Replacements in a nanobody designed against a Streptomyces acyl carrier protein

The target was an acyl carrier protein from Streptomyces. Its site was a largely helical surface, with a hydrophobic patch bordered by polar and charged side chains. All structures and binding effects described here are computed estimates that await experimental testing.

Target sequence: MTSSAAPLTTTEGIQTWLRARVSHYVNIPVEQIRIDVRLTDYGMDSLAALTFSGEIEDEYGIEVPATMAWDHPTIVAISVLLRRRIDDAATAS

Starting nanobody (VHH) sequence: QVQLQESGGGLVQPGGSLRLSCAASGSISSLLAVGWYRQPPGKQREWVATITYLNIILYADSVKGRFAISRDNAKNTVYLQMNDLKPEDTAVYYCNADDGTDYSWGQGTQVTVSS

This is the structural model for those sequences.
Amino acid sequence: MTSSAAPLTTTEGIQTWLRARVSHYVNIPVEQIRIDVRLTDYGMDSLAALTFSGEIEDEYGIEVPATMAWDHPTIVAISVLLRRRIDDAATAS
Amino acid sequence: QVQLQESGGGLVQPGGSLRLSCAASGSISSLLAVGWYRQPPGKQREWVATITYLNIILYADSVKGRFAISRDNAKNTVYLQMNDLKPEDTAVYYCNADDGTDYSWGQGTQVTVSS
């Protein structure tokens, strides 16, 4: 069994995963995806944003508002929100 | 690891106001986010408010409209203006910083809202 990377539960780890998913949706190389640029500036549309929200819920096992990517339009803002929700879910169990 | 020190807590009557300060040992402009949590007596710590380095601000529903978070990068300080305080706001308030990898926490400052 190969050792996998540590769980992506740090804010920076979440950002790495989010960059990869945004790269997929907007067809831009991941190394060009910045955490401080608005997702709509990369051409991400409303359908992609909703699909993105669903992937986040599946990956991290948490519920997020359907409006998350519209209310928090950068990877940095989304990652801070997600880290908090993941930490809250861990302490609630 | 950034070091954080809260101040500004105290005893206040219901309806009153306090402003908390969180002074940081390093530049707060290089942190991803700074925020406030609180721990009411006998309860678990709960999130209150967060400000990111892009000035995106989030509030817990219980404080929205009454509390305002802000920062002053020149003073390396984040503030929490608490207005219209209620007895249920009584808690130890903790400053929290997120540098992308680690959370850093202050020592806490007591806020007591009592008549």

Residues are numbered sequentially along each chain, not by an antibody scheme. In the starting model, the binder's CDR1 and CDR2 loops covered target Val76, Ala77 and Val80, while CDR3 reached target Thr11, Glu12 and Arg83. Each step was made on the best design so far, called the current lead.

When leucine 32 to threonine and tyrosine 53 to arginine were introduced into the starting design, predicted binding was weakened. Binder Leu32 in CDR1 had rested against target Thr11, and Tyr53 in CDR2 against target Val76. The variant could not be placed reliably. Greater polarity near the hydrophobic patch may have been unfavorable, though neither replacement was tested alone.

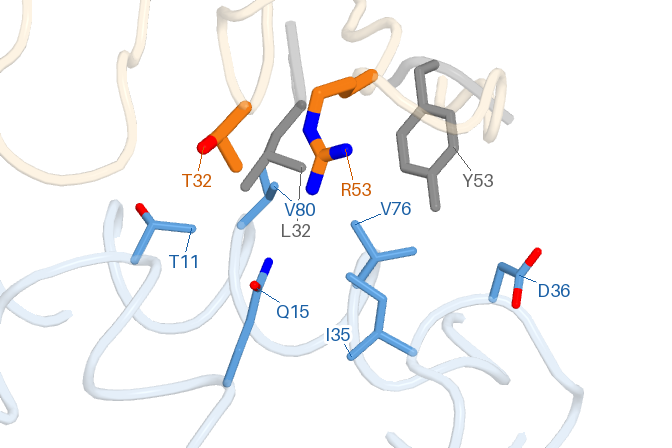
Leucine 32 to threonine and tyrosine 53 to arginine near target Thr11, Val76 and Val80, with old side chains gray, new ones orange and target residues blue. Here and below, any dashes link polar atoms that lie close in one sampled model; the text goes by what most predictions agree on, which may be fewer bonds.

Leucine 54 to glutamine with glycine 100 to lysine made for a worse predicted binder. Binder Leu54 had contacted target Asp36 and Val76, while Gly100 in CDR3 had bonded backbone to backbone with target Thr11 and Glu12. No dependable binding mode emerged, perhaps because glutamine covered the valine poorly or the long lysine disturbed the backbone pairing.

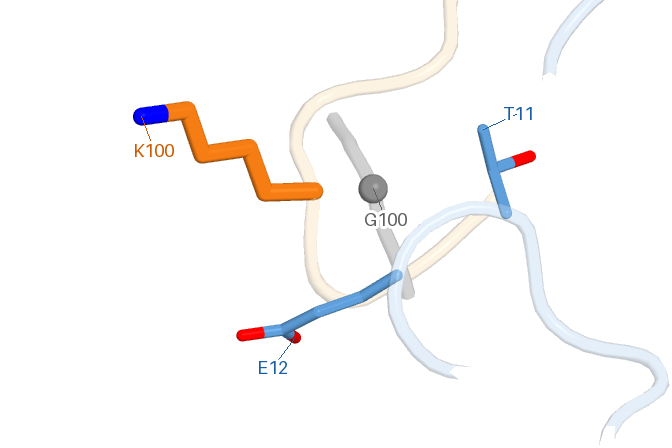
Glycine 100 to lysine, laid onto the earlier pose beside target Thr11 and Glu12.

The variant carrying tyrosine 53 to leucine and aspartate 98 to glutamate was predicted to associate less readily than the current lead. Its position was uncertain. The replacements removed the aromatic ring next to target Val76 and lengthened the CDR3 side chain that had hydrogen-bonded to target Thr11. Glutamate keeps the charge, but its extra carbon could have misplaced the carboxylate.

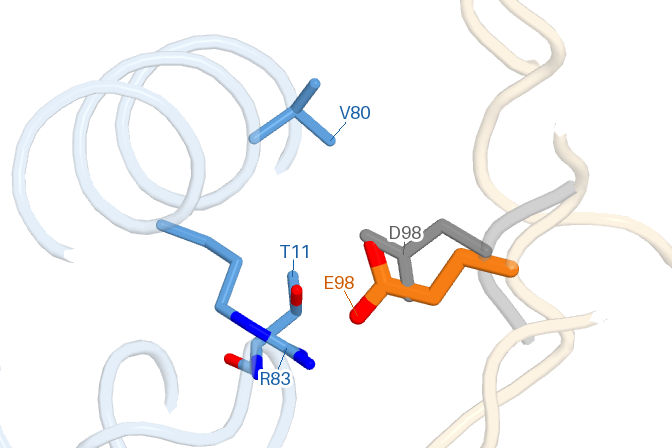
Aspartate 98 to glutamate, laid onto the earlier pose near target Thr11, Val80 and Arg83.

With tyrosine 53 to serine and glycine 100 to asparagine, the modelled design looked like a worse binder than the current lead. Serine offered target Val76 much less surface than tyrosine had, and asparagine added a side chain beside target Thr11 and Glu12. Without a trustworthy structure, the two effects could not be separated.

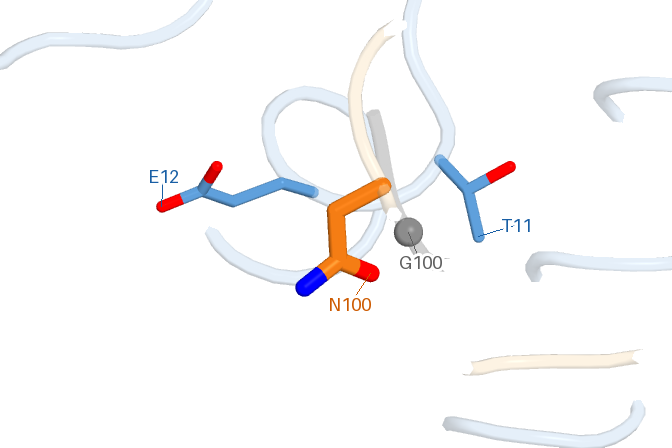
Glycine 100 to asparagine beside target Thr11 and Glu12.

The form with threonine 101 to aspartate and tyrosine 103 to lysine performed worse than the current lead in the predictions. In CDR3, Thr101 had hydrogen-bonded to target Glu12 and Tyr103 had lain against target Arg83. The new contacts were unresolved, but each replacement put a charge near a like charge, making repulsion a plausible cause.

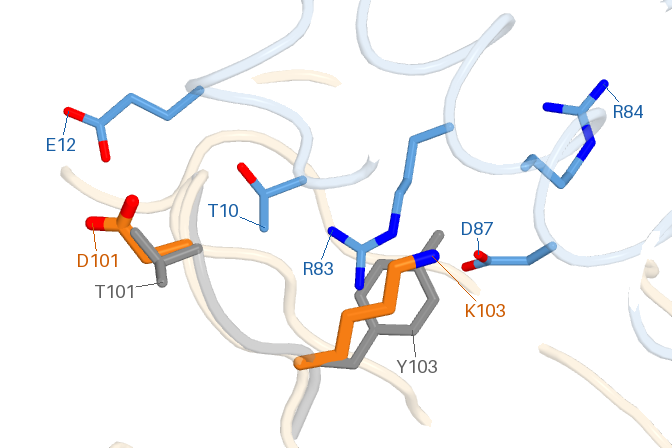
Threonine 101 to aspartate and tyrosine 103 to lysine, laid onto the earlier pose near target Glu12, Arg83, Arg84 and Asp87.

When tyrosine 103 to glutamine was introduced alone, computed binding was weakened. The ring that had met target Arg83 was gone, and the binder had no well-defined position. Aromatic rings provide a broad face for arginine side chains, and a flexible amide apparently could not substitute.

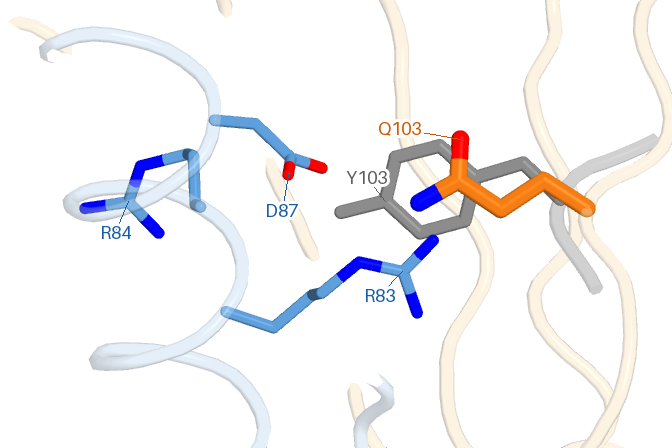
Tyrosine 103 to glutamine, laid onto the earlier pose near target Arg83, Arg84 and Asp87.

Leucine 32 to isoleucine made for a better predicted binder and was carried forward. Leucine had rested against target Thr11, whereas isoleucine only grazed target Thr11, Gln15 and Val80. These contacts did not explain the gain. Isoleucine is similarly hydrophobic but branches nearer the backbone, which may have suited the shape of CDR1.

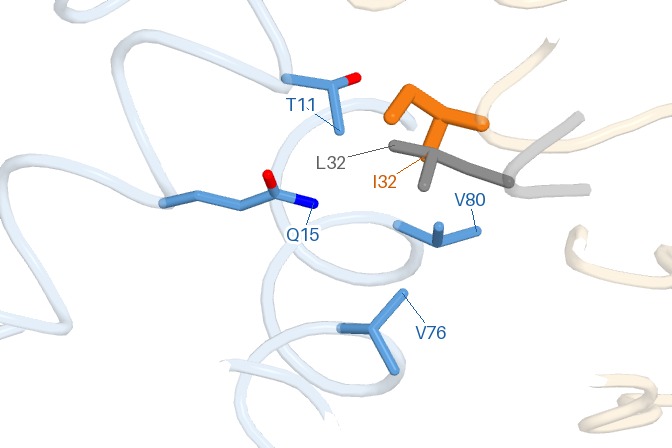
Leucine 32 to isoleucine among target Thr11, Gln15, Val76 and Val80.

The variant with isoleucine 56 to glutamate and threonine 101 to glutamine was predicted to associate far more readily, and it became the current lead. Binder Ile56 in CDR2 had only skimmed target Thr74, Val76 and Ala77, but Glu56 hydrogen-bonded to Thr74 and fitted against it and Ala77. Binder Thr101 was by then only loosely engaged, whereas Gln101 formed a hydrogen bond with target Glu12. Binder Leu58 also gained contact with target Leu81. Longer polar side chains seemed to reach their partners better at both positions.

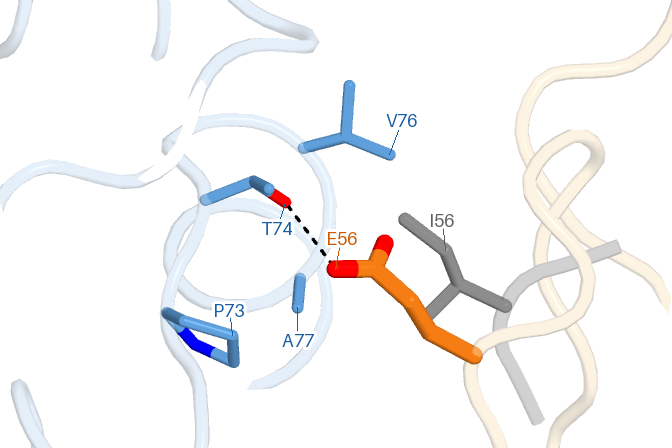
Isoleucine 56 to glutamate beside target Pro73, Thr74, Val76 and Ala77.

With glutamine 101 to isoleucine and tyrosine 103 to glutamate, the modelled design looked like a far worse binder than the current lead. The hydrogen bond to target Glu12 and the ring contact with target Arg83 were lost. Neither new residue touched the target consistently, and the binder shifted, suggesting that this stretch of CDR3 helped to set its orientation.

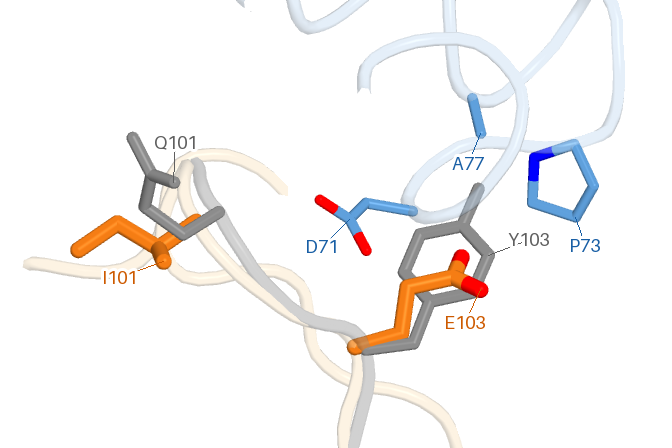
Glutamine 101 to isoleucine and tyrosine 103 to glutamate, with the old binder laid onto the new pose and target Asp71, Pro73 and Ala77 drawn.

The glutamate 56 to isoleucine form performed worse than the current lead in the predictions. The hydrogen bond to target Thr74 gave way to glancing contacts. Binder Thr52 and Leu54 also lost contact with target Val76, as did binder Leu58 with target Leu81. Because Gln101 was retained, this reversal isolated a contribution from Glu56, which probably held the neighboring CDR2 residues against the hydrophobic patch.

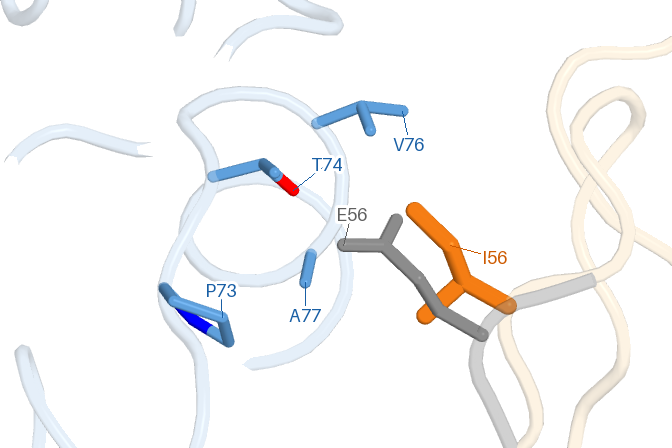
Glutamate 56 to isoleucine beside target Pro73, Thr74, Val76 and Ala77.

When threonine 50 to phenylalanine and aspartate 98 to alanine were introduced, predicted binding was greatly weakened. Binder Thr50 in CDR2 had lightly touched target Val80, while Asp98 had a hydrogen bond to target Thr11 and a salt bridge to target Arg83. No reliable complex was obtained. Alanine can make neither side-chain interaction, and phenylalanine may have crowded the interface.

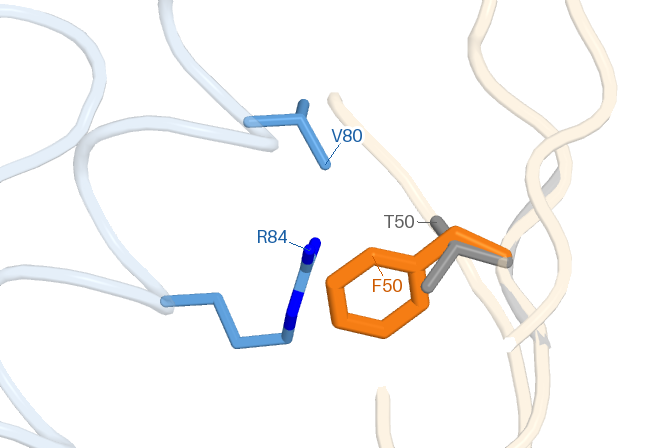
Threonine 50 to phenylalanine, laid onto the earlier pose near target Val80 and Arg84.

Alanine 33 to glycine with glycine 100 to asparagine made for a better predicted binder, and both replacements were kept. Position 33 in CDR1 gave up its contact with target Val80. Binder Asn100 lost the backbone bond to target Thr11 but kept that to Glu12, rested against Glu12 and added a hydrogen bond to target Gln15. Elsewhere, binder Ile32 met target Val76, framework Tyr37 hydrogen-bonded to target Asp87, and framework Gln44 reached target Thr91. Neither replacement could be credited alone, but the result suggested that the earlier loss with Asn100 owed more to the accompanying Ser53.

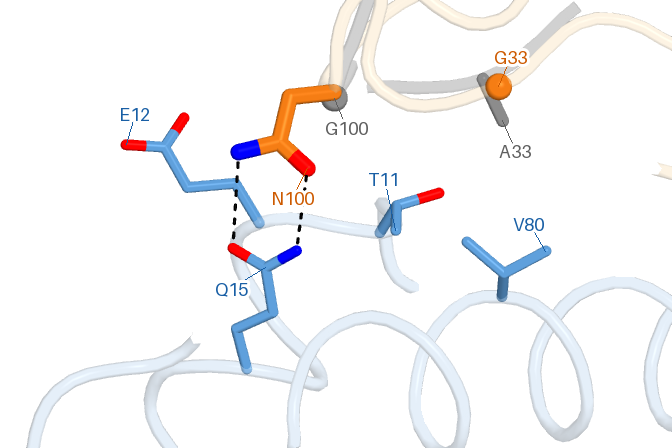
Alanine 33 to glycine and glycine 100 to asparagine near target Thr11, Glu12, Gln15 and Val80.

The variant with glutamate 56 to leucine and aspartate 98 to glutamate was expected to associate far less readily than the current lead. Its placement was unresolved. Leucine could not keep the hydrogen bond to target Thr74. Binder Asp98 had by now linked target Thr11, Arg83 and Arg84, a network that a longer acid may have fitted poorly.

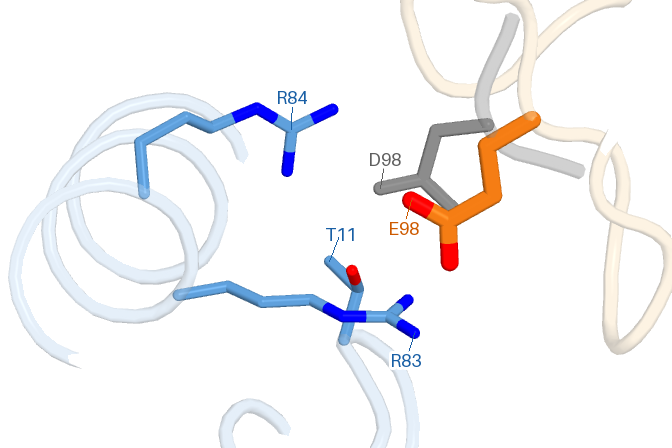
Aspartate 98 to glutamate, laid onto the earlier pose near target Thr11, Arg83 and Arg84.

With isoleucine 32 to glutamine and threonine 50 to asparagine, the modelled design looked like a far worse binder. Binder Gln32 contacted target Thr11 instead of Val76. Binder Asn50 stayed against target Val80 but lacked the threonine's hydrogen bond to target Arg84. Although binder Asn100 gained a bond to the backbone of target Glu12, framework Tyr37, Gln44 and Trp47 lost their respective contacts with target Asp87, Thr91 and Leu81. The disturbance thus appeared to spread well beyond the replaced residues.

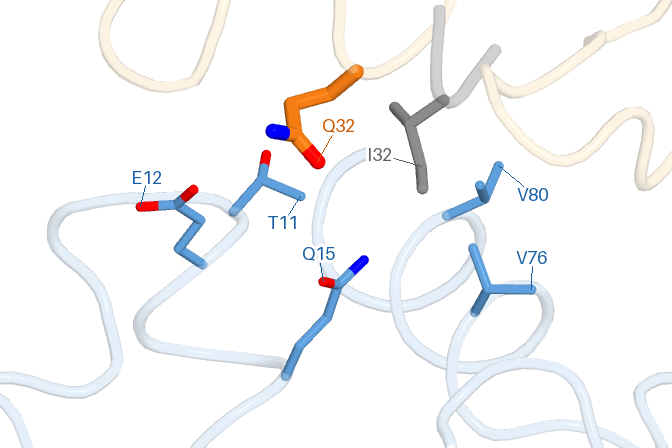
Isoleucine 32 to glutamine among target Thr11, Glu12, Gln15, Val76 and Val80.

The form with isoleucine 32 to tryptophan and asparagine 100 to serine performed far worse than the current lead in the predictions. It adopted no clear binding mode. Tryptophan may have been too bulky for the space beside target Val76, and serine too short to preserve the hydrogen bond to target Gln15.

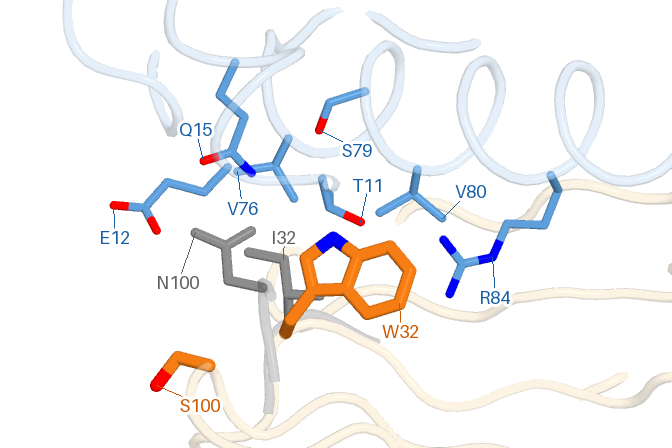
Isoleucine 32 to tryptophan and asparagine 100 to serine, laid onto the earlier pose near target Glu12, Gln15, Val76 and Val80.

When asparagine 100 to isoleucine and tyrosine 103 to proline were introduced, computed binding was greatly weakened. Binder Asn100 had engaged target Glu12 and Gln15, while Tyr103 had made both close contacts and hydrogen bonds with target Arg83, Arg84 and Asp87. The variant could not be positioned with confidence. Neither new side chain can form hydrogen bonds, and proline may also have distorted the base of CDR3.

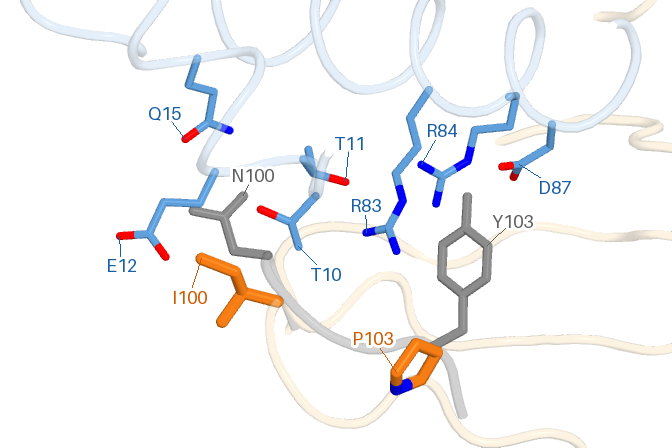
Asparagine 100 to isoleucine and tyrosine 103 to proline, laid onto the earlier pose near target Glu12, Gln15, Arg83, Arg84 and Asp87.

Isoleucine 32 to tyrosine with asparagine 100 to serine made for a far worse predicted binder. The model was too uncertain to show what replaced the contacts with target Val76, Glu12 and Gln15. Crowding at position 32 was again plausible, but both aromatic variants carried Ser100, which could equally have been responsible.

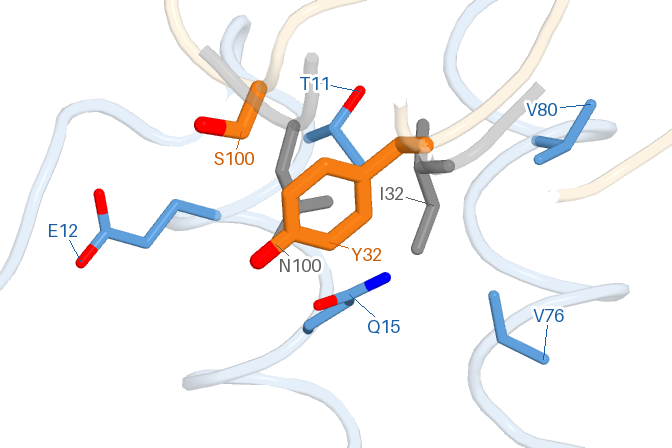
Isoleucine 32 to tyrosine and asparagine 100 to serine near target Glu12, Gln15, Val76 and Val80.

The tyrosine 53 to methionine variant was predicted to associate less readily than the current lead. Tyrosine had lain against target Val76, whereas methionine only brushed target Ile35 and Val76. A new contact between binder Leu54 and target Thr74 did not compensate. This single replacement suggested that the ring's shape mattered beyond its hydrophobicity.

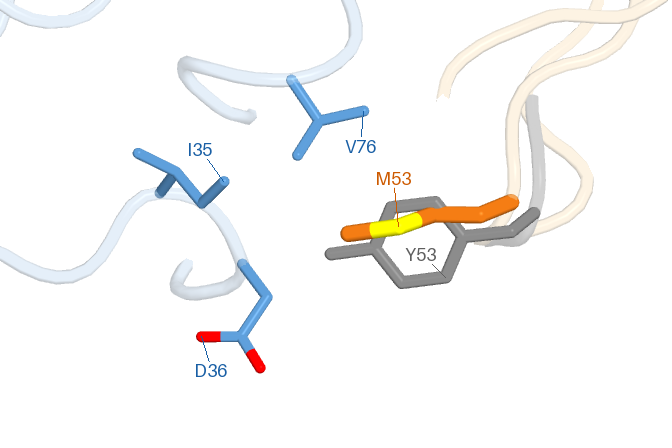
Tyrosine 53 to methionine beside target Ile35, Asp36 and Val76.

The best design overall combined leucine 32 to isoleucine, alanine 33 to glycine, isoleucine 56 to glutamate, glycine 100 to asparagine and threonine 101 to glutamine. It was predicted to bind far better than the starting design, and its interface was modelled with confidence.

Final sequence: QVQLQESGGGLVQPGGSLRLSCAASGSISSLIGVGWYRQPPGKQREWVATITYLNEILYADSVKGRFAISRDNAKNTVYLQMNDLKPEDTAVYYCNADDNQDYSWGQGTQVTVSS

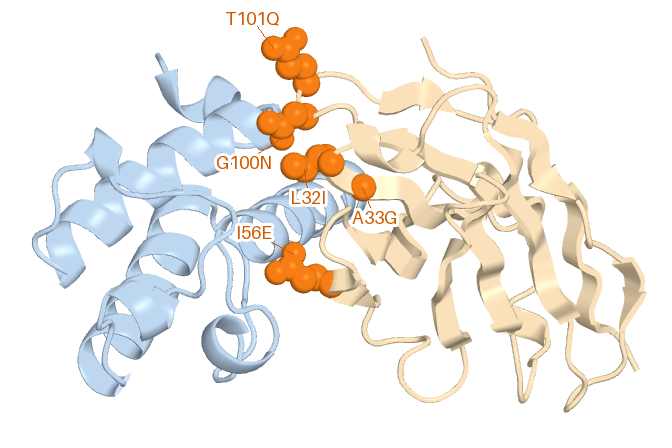
The whole final complex, with the target pale blue, the binder pale orange and side chains that differ from the start shown as orange spheres.

Overall, the predictions favored a binder that covered target Val76, Val80 and Leu81 and made well-placed polar contacts around them. Binder Ile32, Tyr53, Leu54 and Leu58 supplied the cover, together with Trp47, Thr50 and Thr52. Single replacements supported isoleucine at 32, tyrosine at 53, glutamate at 56 for the bond to target Thr74, and tyrosine at 103 against target Arg83. Paired replacements pointed less directly to glycine at 33, threonine at 50, a short acid at 98 facing target Arg83 and Arg84, and amides at 100 and 101 facing target Gln15 and Glu12. Framework Tyr37, Gln44 and Asp61 extended the interface to target Asp87, Thr91 and Arg85, but were never varied.

The predictions disfavored removing either tyrosine at 53 or 103, or making position 56 hydrophobic. On the weaker evidence of paired changes, they also disfavored polar or aromatic residues at 32, phenylalanine or asparagine at 50, lengthening or removing the acid at 98, and placing like charges opposite target Glu12 and Arg83.